The starting design is a 125-residue nanobody that lays its CDR1 and CDR3 loops across the β-strands of a cold shock CspA family protein from Nocardia puris.

Target sequence: MQAEHTLTPDTEERCGVVVWFNAETGWGIVEDGDLRAIVRRDGLDLTRLRRGTTLQTGQRIAFRVRLRGSDFEAHAVADPDRRQSE

Starting nanobody: QVQLQESGGGLVQPGGSLRLSCAASGLPFDYFGMGWFRQAPGKEREFVAMISSSGGSTDYADSVKGRFTISRDNGKNTVYLQMDSLKPEDTAVYYCAAGPLLRGGVRDEDTYPSWGQGTQVTVSS

In silico complex, binder last:
Amino acid sequence: MQAEHTLTPDTEERCGVVVWFNAETGWGIVEDGDLRAIVRRDGLDLTRLRRGTTLQTGQRIAFRVRLRGSDFEAHAVADPDRRQSE
Amino acid sequence: QVQLQESGGGLVQPGGSLRLSCAASGLPFDYFGMGWFRQAPGKEREFVAMISSSGGSTDYADSVKGRFTISRDNGKNTVYLQMDSLKPEDTAVYYCAAGPLLRGGVRDEDTYPSWGQGTQVTVSS
């Protein structure tokens, strides 16, 4: 069964921190308060990140979340100060 | 690097007990859900038990429910599987698995990116 079913809360950009990221597998964990989310390398917005394709523990980030199965997954991950006001 | 090391396997008679341990390193253990899977000769690997990162949610395969108990000690970065009332059908290699976040009811091994090498459990007369 490959049907996607989504009731996405994906309307608000959040700010949080990287808990852990494994550069070999491309998976990690980010959090904002009590919210925890999985992050994968393909969820990084490379146009809005200064540090390339990896994340570091403690790095502050902006991100959006969606449900993927029973877990939140982060996407559109960016540096928080890369928001464009222009 | 993430390492998961199982121990506690061995040979036991039917009706006996074993306790498996899995020590984890290289990960922030209290952010990880932990699972046990097993693979009998000639069969596909199957889910046995899981425990959420907080320890507040557990799940068990129907075949082991009431006989096996999963637990964790976050102070030792270790997950345990207490196996009671063992049967010959429980003979398998038992694998510890870790996933970055798990919410209750997750049995799919694709959600566990990290795995141990396995420990053999043999239940025989």
């Amino acid at each position: 069964m490959q049907a996607e079913h989504t009731l996405t809360p994906d309307t608000e950009e959040r700010c949080g921190v990287v808990v852990w990221f494994n550069a070999e597998t491309g998976w990690g964990i980010v959090e904002d308060g009590d919210l925890r989310a999985i992050v994968r390398r393909d969820g990084l917005d490379l146009t809005r990140l200064r540090r390339g394709t990896t994340l570091q523990t403690g790095q502050r980030i902006a991100f959006r979340v969606r449900l993927r199965g029973s877990d939140f997954e982060a996407h559109a991950v960016a540096d928080p100060d890369r928001r464009q006001s222009e | 690097q993430v390492q998961l090391q199982e121990s506690g396997g061995g040979l036991v008679q039917p009706g006996g007990s074993l306790r498996l341990s899995c020590a984890a390193s290289g990960l922030p253990f209290d952010y990880f859900g932990m699972g046990w899977f097993r693979q009998a000769p000639g069969k596909e690997r199957e889910f046995v038990a899981m425990i959420s990162s907080s320890g507040g949610s557990t799940d068990y395969a129907d075949s082991v429910k009431g006989r096996f108990t999963i637990s964790r000690d976050n102070g030792k970065n270790t997950v345990y599987l207490q196996m009671d009332s063992l049967k010959p059908e429980d003979t398998a290699v038992y694998y510890c698995a870790a996933g970055p976040l798990l919410r209750g009811g997750v049995r799919d091994e694709d959600t566990y990116p990290s795995w141990g090498q396995g420990t053999q459990v043999t239940v025989s007369s």

Residues are numbered sequentially along each chain, not by an antibody scheme. Every structure and every verdict on binding here comes from computation rather than experiment.

The nanobody's V2, P28 and F32 gather around target W20, and F32 also reaches target I29. Its Y31 lies against target V19, I29, E31 and R36. From CDR3, P100 rests on target W27 and I29, P113 on target W27, and L101 along target R36, A37 and I38. Binder R103 touches target S70, hydrogen-bonds to the backbone of target R36 and forms a salt bridge with target D71.

Each mutant carries one substitution in the nanobody and is compared with the baseline, the best design up to that point.

## Mutant 1: P100E

P100E puts a glutamate in place of the CDR3 proline that rests on target W27 and I29. Computed binding goes down sharply, and the mutant has no reliable placement on the target. A likely reason is that a carboxylate gives up water to lie against these largely nonpolar side chains and gets little in return.

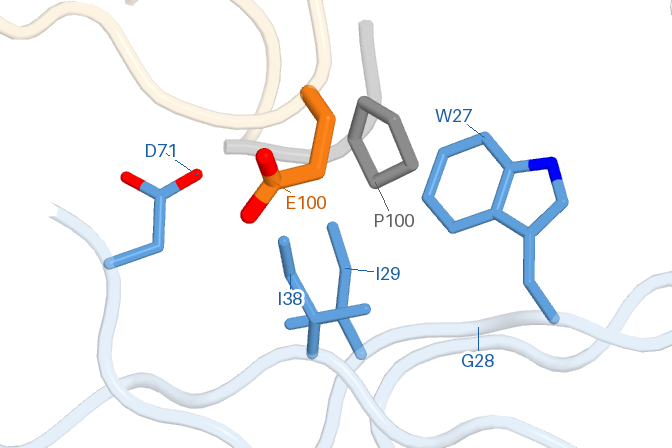
P100E is shown near target W27, I29 and I38, with the old side chain gray, the new one orange and target residues blue. Throughout, dashed lines are the polar contacts of just the one model drawn; only those that persist from model to model count as bonds in the text.

## Mutant 2: F32I

In CDR1, F32 contacts target W20 and I29, and F32I exchanges its ring for a branched aliphatic group. Predicted affinity is lower. The pose is too uncertain to yield new contacts, but the result suggests that hydrophobicity alone does not replace the reach and flat face of phenylalanine.

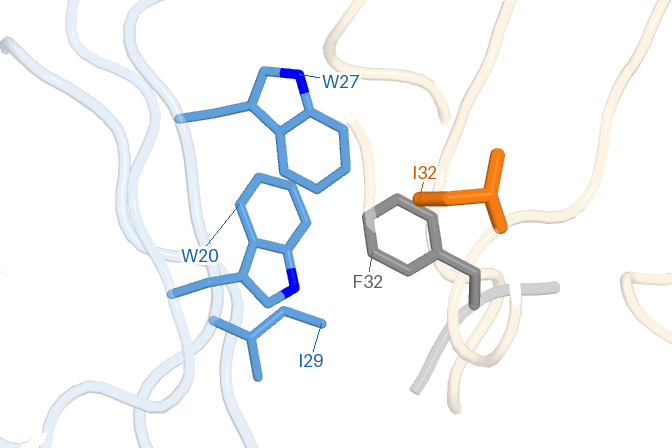
F32I is shown beside target W20, W27 and I29.

## Mutant 3: L101H

L101H introduces an imidazole where leucine lies along target R36, A37 and I38. The mutant is predicted to bind far worse, and no dependable arrangement of the chains emerges. Histidine is more polar and differently shaped, and either property could spoil the fit along this strand.

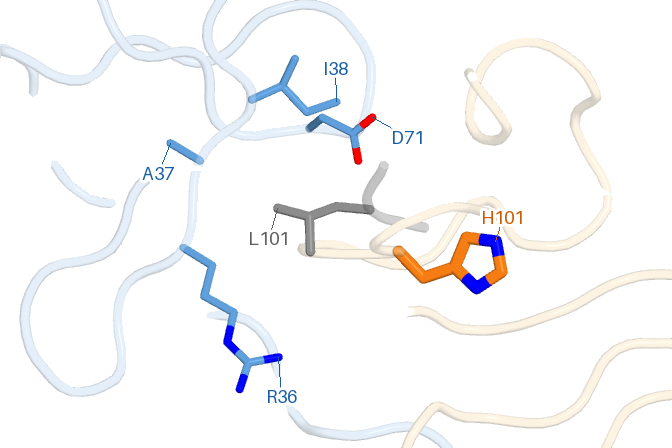
L101H is shown with target R36, A37, I38 and D71.

## Mutant 4: P100L

P100L replaces the proline over target W27 and I29 with leucine. Computed binding goes up by a large margin, and this mutant becomes the baseline.

L100 keeps contact with target I29 and extends to R36, A37 and I38, and the nanobody shifts its position. The backbone of binder L101 now hydrogen-bonds to target D71, binder L102 meets target R36, and binder T111 bonds to the backbone of target S70. In exchange, binder Y31 loses a hydrogen bond to target E31, F32 leaves target W20, and L101 leaves target R36. Leucine probably covers the nonpolar strand surface more fully, while removing proline may let the loop settle against the target. The side chain's contribution cannot be separated from that of the shift.

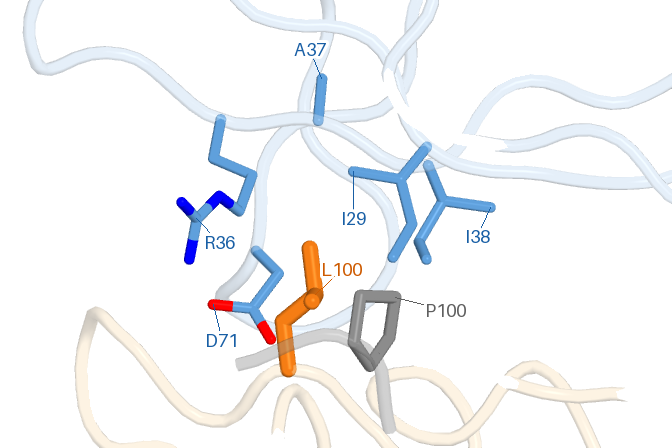
P100L is shown in an overlay with target I29, R36, A37, I38 and D71.

## Mutant 5: P113S

With L100 in place, binder P113 sits against target W27 and I38. P113S turns it into serine, and predicted affinity is much lower. No trustworthy pose remains. Serine offers less nonpolar surface and less backbone restraint, so both packing and the shape of CDR3 may suffer.

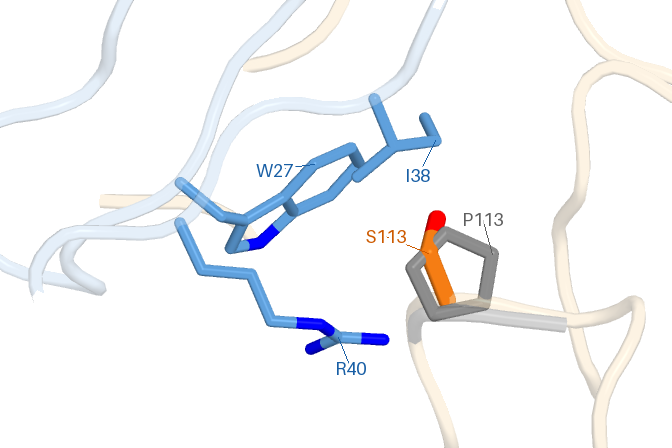
P113S is shown in an overlay with target W27, I38 and R40.

## Mutant 6: Y31S

Y31S removes the CDR1 ring that spans target V19, I29 and R36, while keeping a hydroxyl. Computed binding drops steeply. S31 only grazes target I29 and R36, apparently too short to cover the surface that lay beneath the tyrosine.

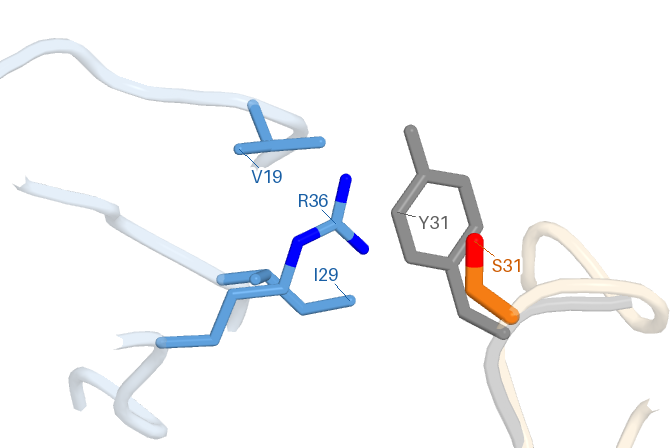
Y31S is shown against target V19, I29 and R36.

## Mutant 7: F32W

Binder F32, which in this baseline lies on target W27 and I29, is enlarged by F32W. The mutant is predicted to bind much worse. Its contacts cannot be assigned with confidence, though a plausible reading is that an indole is too bulky for the space the phenyl ring occupies.

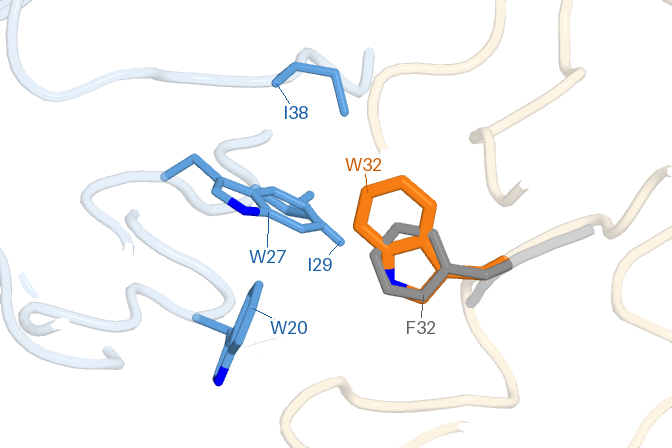
F32W is shown among target W20, W27, I29 and I38.

## Mutant 8: Y31E

Y31E places a negative charge where tyrosine contacts target V19, I29 and R36. Predicted affinity is far lower. The new glutamate forms a salt bridge with target R36, but the ring's packing is gone, and binder L100 loses contact with target R36 and A37. An ion pair at a protein surface competes with water, and this one seems not to repay the lost packing.

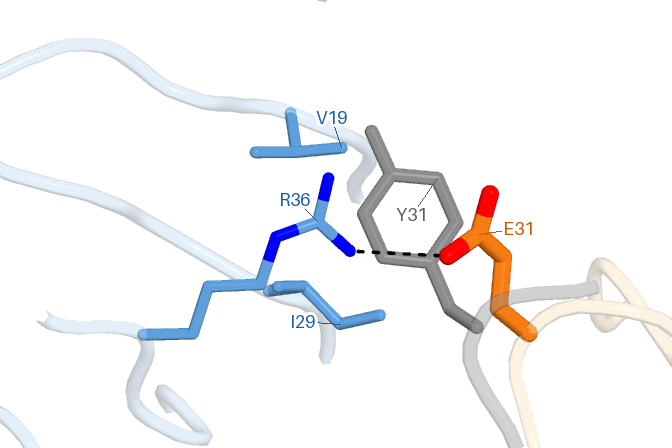
Y31E is shown with target V19, I29 and R36.

## Mutant 9: F32D

F32D swaps the phenyl ring on target W27 and I29 for a short acidic side chain. Computed binding goes down heavily, leaving the nanobody's position unresolved. Aspartate presumably both leaves a gap and brings a charge to a hydrophobic patch.

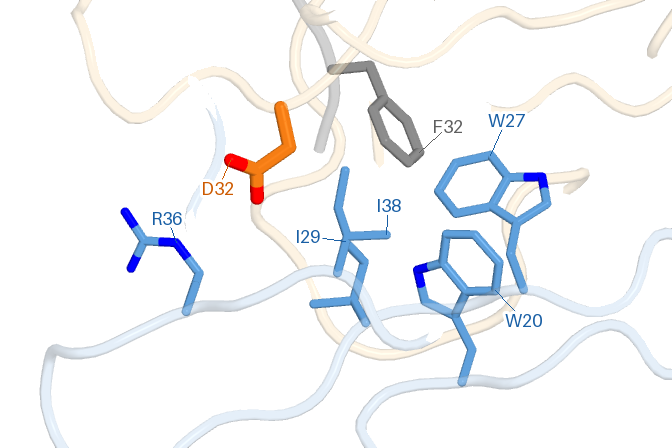
F32D is shown near target W20, W27, I29, R36 and I38.

## Mutant 10: G26N

G26N adds a side chain to a CDR1 glycine whose backbone hydrogen-bonds to target N22. Predicted affinity is higher, and N26 joins L100 in the baseline.

N26 makes the same backbone bond, while binder Q1 gains hydrogen bonds to target N22 and E24. The asparagine's own contacts do not explain the gain. It may act indirectly, by helping to position the nanobody's N-terminus.

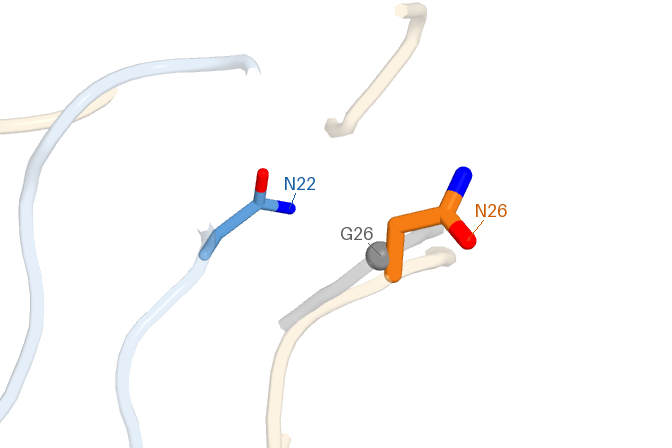
G26N is shown next to target N22.

## Mutant 11: F32I

F32I is now made in the background of L100 and N26, where the phenylalanine contacts target W27 and I29. The mutant is predicted to bind worse. I32 only brushes target I29, and binder Y31 loses its contact with that residue, although binder R103 gains one with target D71. Isoleucine appears too short to do the ring's job, and the ring may also support its neighbour in CDR1.

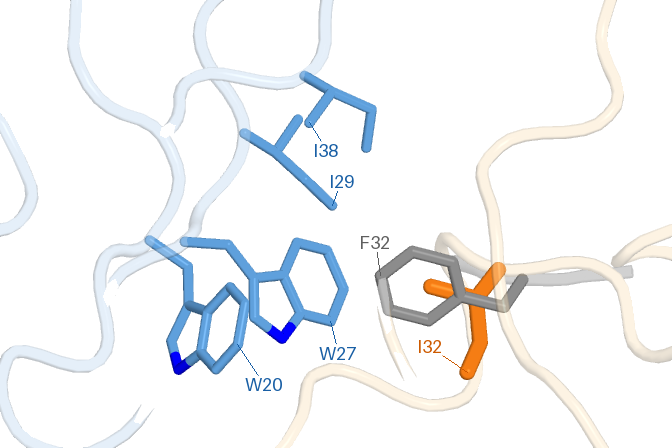
F32I is shown with target W20, W27, I29 and I38.

## Mutant 12: L102G

Binder L102 leans on target R36 and hydrogen-bonds through its backbone to target D71. L102G removes the side chain, and computed binding falls a long way. G102 keeps only a faint contact with target D71, and the backbone bond from binder R103 to that residue also disappears. Backbone bonds can depend on side chains, and here the leucine probably steadies a stretch of loop that glycine leaves too mobile.

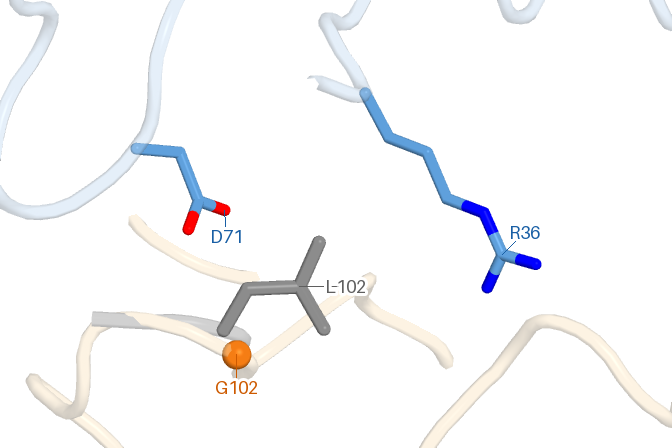
L102G is shown beside target R36 and D71.

## Mutant 13: L100E

L100E puts a carboxylate where leucine covers target I29, R36, A37 and I38. Predicted affinity is much lower, with no well-defined complex. Glutamate has now fared badly in place of both proline and leucine, which suggests that the site favors nonpolar contact despite the nearby positive charge of target R36.

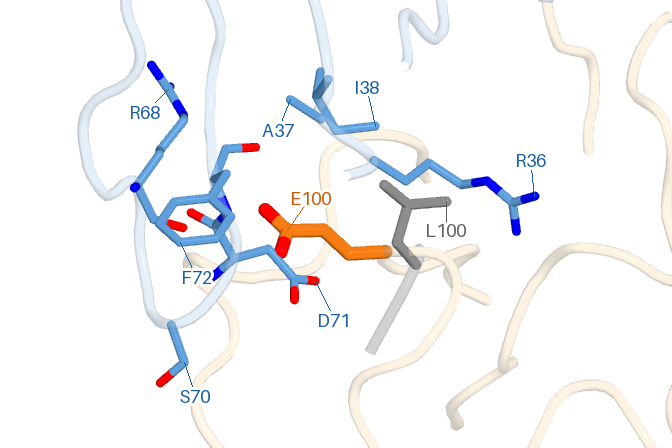
L100E is shown in an overlay with target R36, A37, I38, S70 and D71.

## Mutant 14: F32Y

F32Y adds just a hydroxyl to the ring that lies on target W27 and I29. The mutant is predicted to bind far worse, and its pose is uncertain. The tip of the ring may have no spare room, or no partner for a polar group. A tight fit would also account for the tryptophan result.

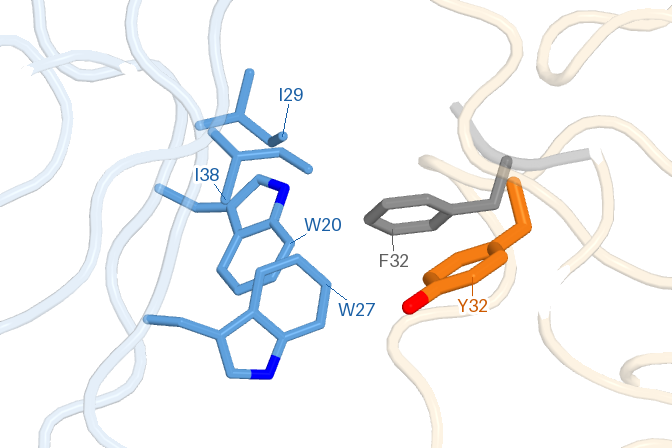
F32Y is shown among target W20, W27, I29 and I38.

## Mutant 15: P113S

P113S is made again, this time with N26 present, replacing the proline against target W27 and I38. Computed binding goes down sharply, and once more the nanobody cannot be placed reliably. The gain around CDR1 apparently does not relieve the need for proline's packing or rigidity in CDR3.

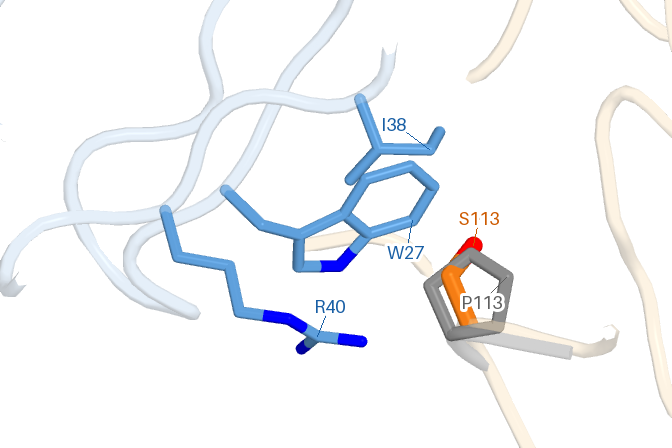
P113S is shown overlaid near target W27, I38 and R40.

## Mutant 16: L100Y

L100Y brings an aromatic ring to the leucine's site on target I29, R36, A37 and I38. Predicted affinity is far lower, and there is no credible pose to inspect. Tyrosine is longer, more rigid and polar at its tip, so leucine's advantage over proline probably reflects a matching shape more than sheer size.

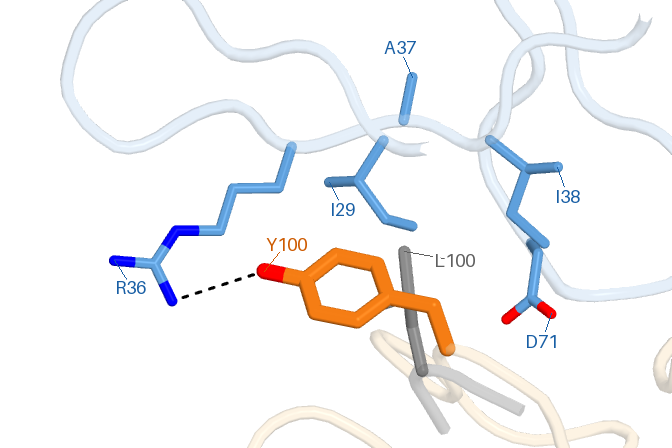
L100Y is shown with target I29, R36, A37, I38 and D71.

## Mutant 17: Y31I

Y31I substitutes an aliphatic side chain for the tyrosine across target V19, I29 and R36. The mutant is predicted to bind much worse. I31 holds on to target I29 but reaches neither V19 nor R36. Taken with serine and glutamate, this points to the breadth of the ring as the useful feature.

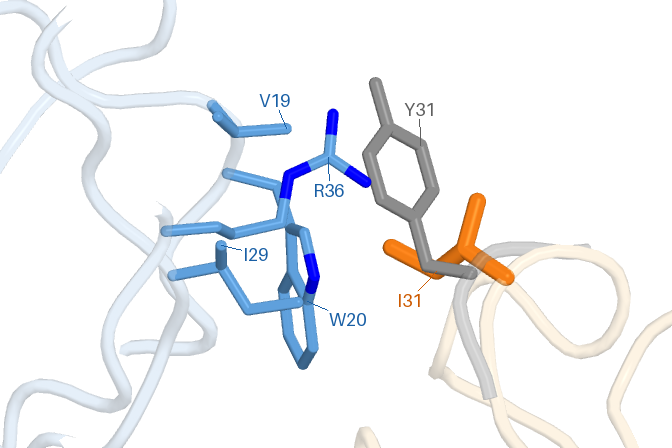
Y31I is shown against target V19, W20, I29 and R36.

## Mutant 18: T111Q

Binder T111 hydrogen-bonds to the backbone of target S70 and touches target D71. T111Q lengthens this polar side chain, and computed binding goes down greatly. Q111 keeps the hydrogen bond but not the contact with target D71. Elsewhere, binder Q1 loses its bond to target N22, and binder Q3 its bond and packing with target T25. Accommodating the longer side chain may tilt the nanobody enough to loosen its N-terminal contacts.

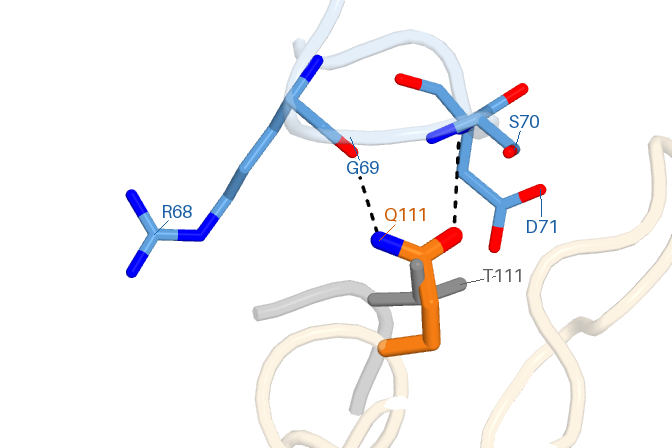
T111Q is shown beside target R68, G69, S70 and D71.

## The resulting design

The best design overall carries G26N and P100L. It is predicted to bind far better than the starting nanobody, and its modelled interface is moderately confident.

Final nanobody: QVQLQESGGGLVQPGGSLRLSCAASNLPFDYFGMGWFRQAPGKEREFVAMISSSGGSTDYADSVKGRFTISRDNGKNTVYLQMDSLKPEDTAVYYCAAGLLLRGGVRDEDTYPSWGQGTQVTVSS

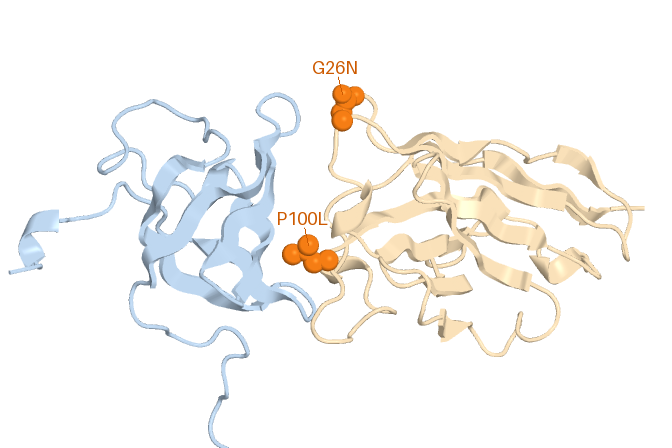
The whole final complex is shown with the target pale blue, the nanobody pale orange and the side chains from G26N and P100L as orange spheres.

## What the target wants from a binder

The predictions favor closely fitted, largely nonpolar coverage of the strand surface around target V19, W27, I29, R36, A37 and I38. On the binder, that means a broad aromatic tyrosine at 31, an unsubstituted phenyl ring at 32, a medium-sized aliphatic leucine at 100 and a compact proline at 113. Binder L27 and P28 cover target W20, though neither is tested by substitution.

Around this core, the models favor hydrogen bonds. The backbone of binder residues 101 to 103 engages target D71, with leucine preferred to glycine at 102, and a short threonine at 111 suits the bond to target S70. Leucine is also preferred to histidine at binder position 101, a comparison made only in the starting design. At the other edge, asparagine is favored over glycine at binder position 26, perhaps by helping the N-terminus meet target N22 and E24.

The predictions argue against acidic side chains at binder positions 31, 32 and 100, even where a salt bridge can form. They also disfavor smaller side chains at 31, 32 and 102, bulkier ones than those retained at 32, 100 and 111, and serine in place of the proline at 113.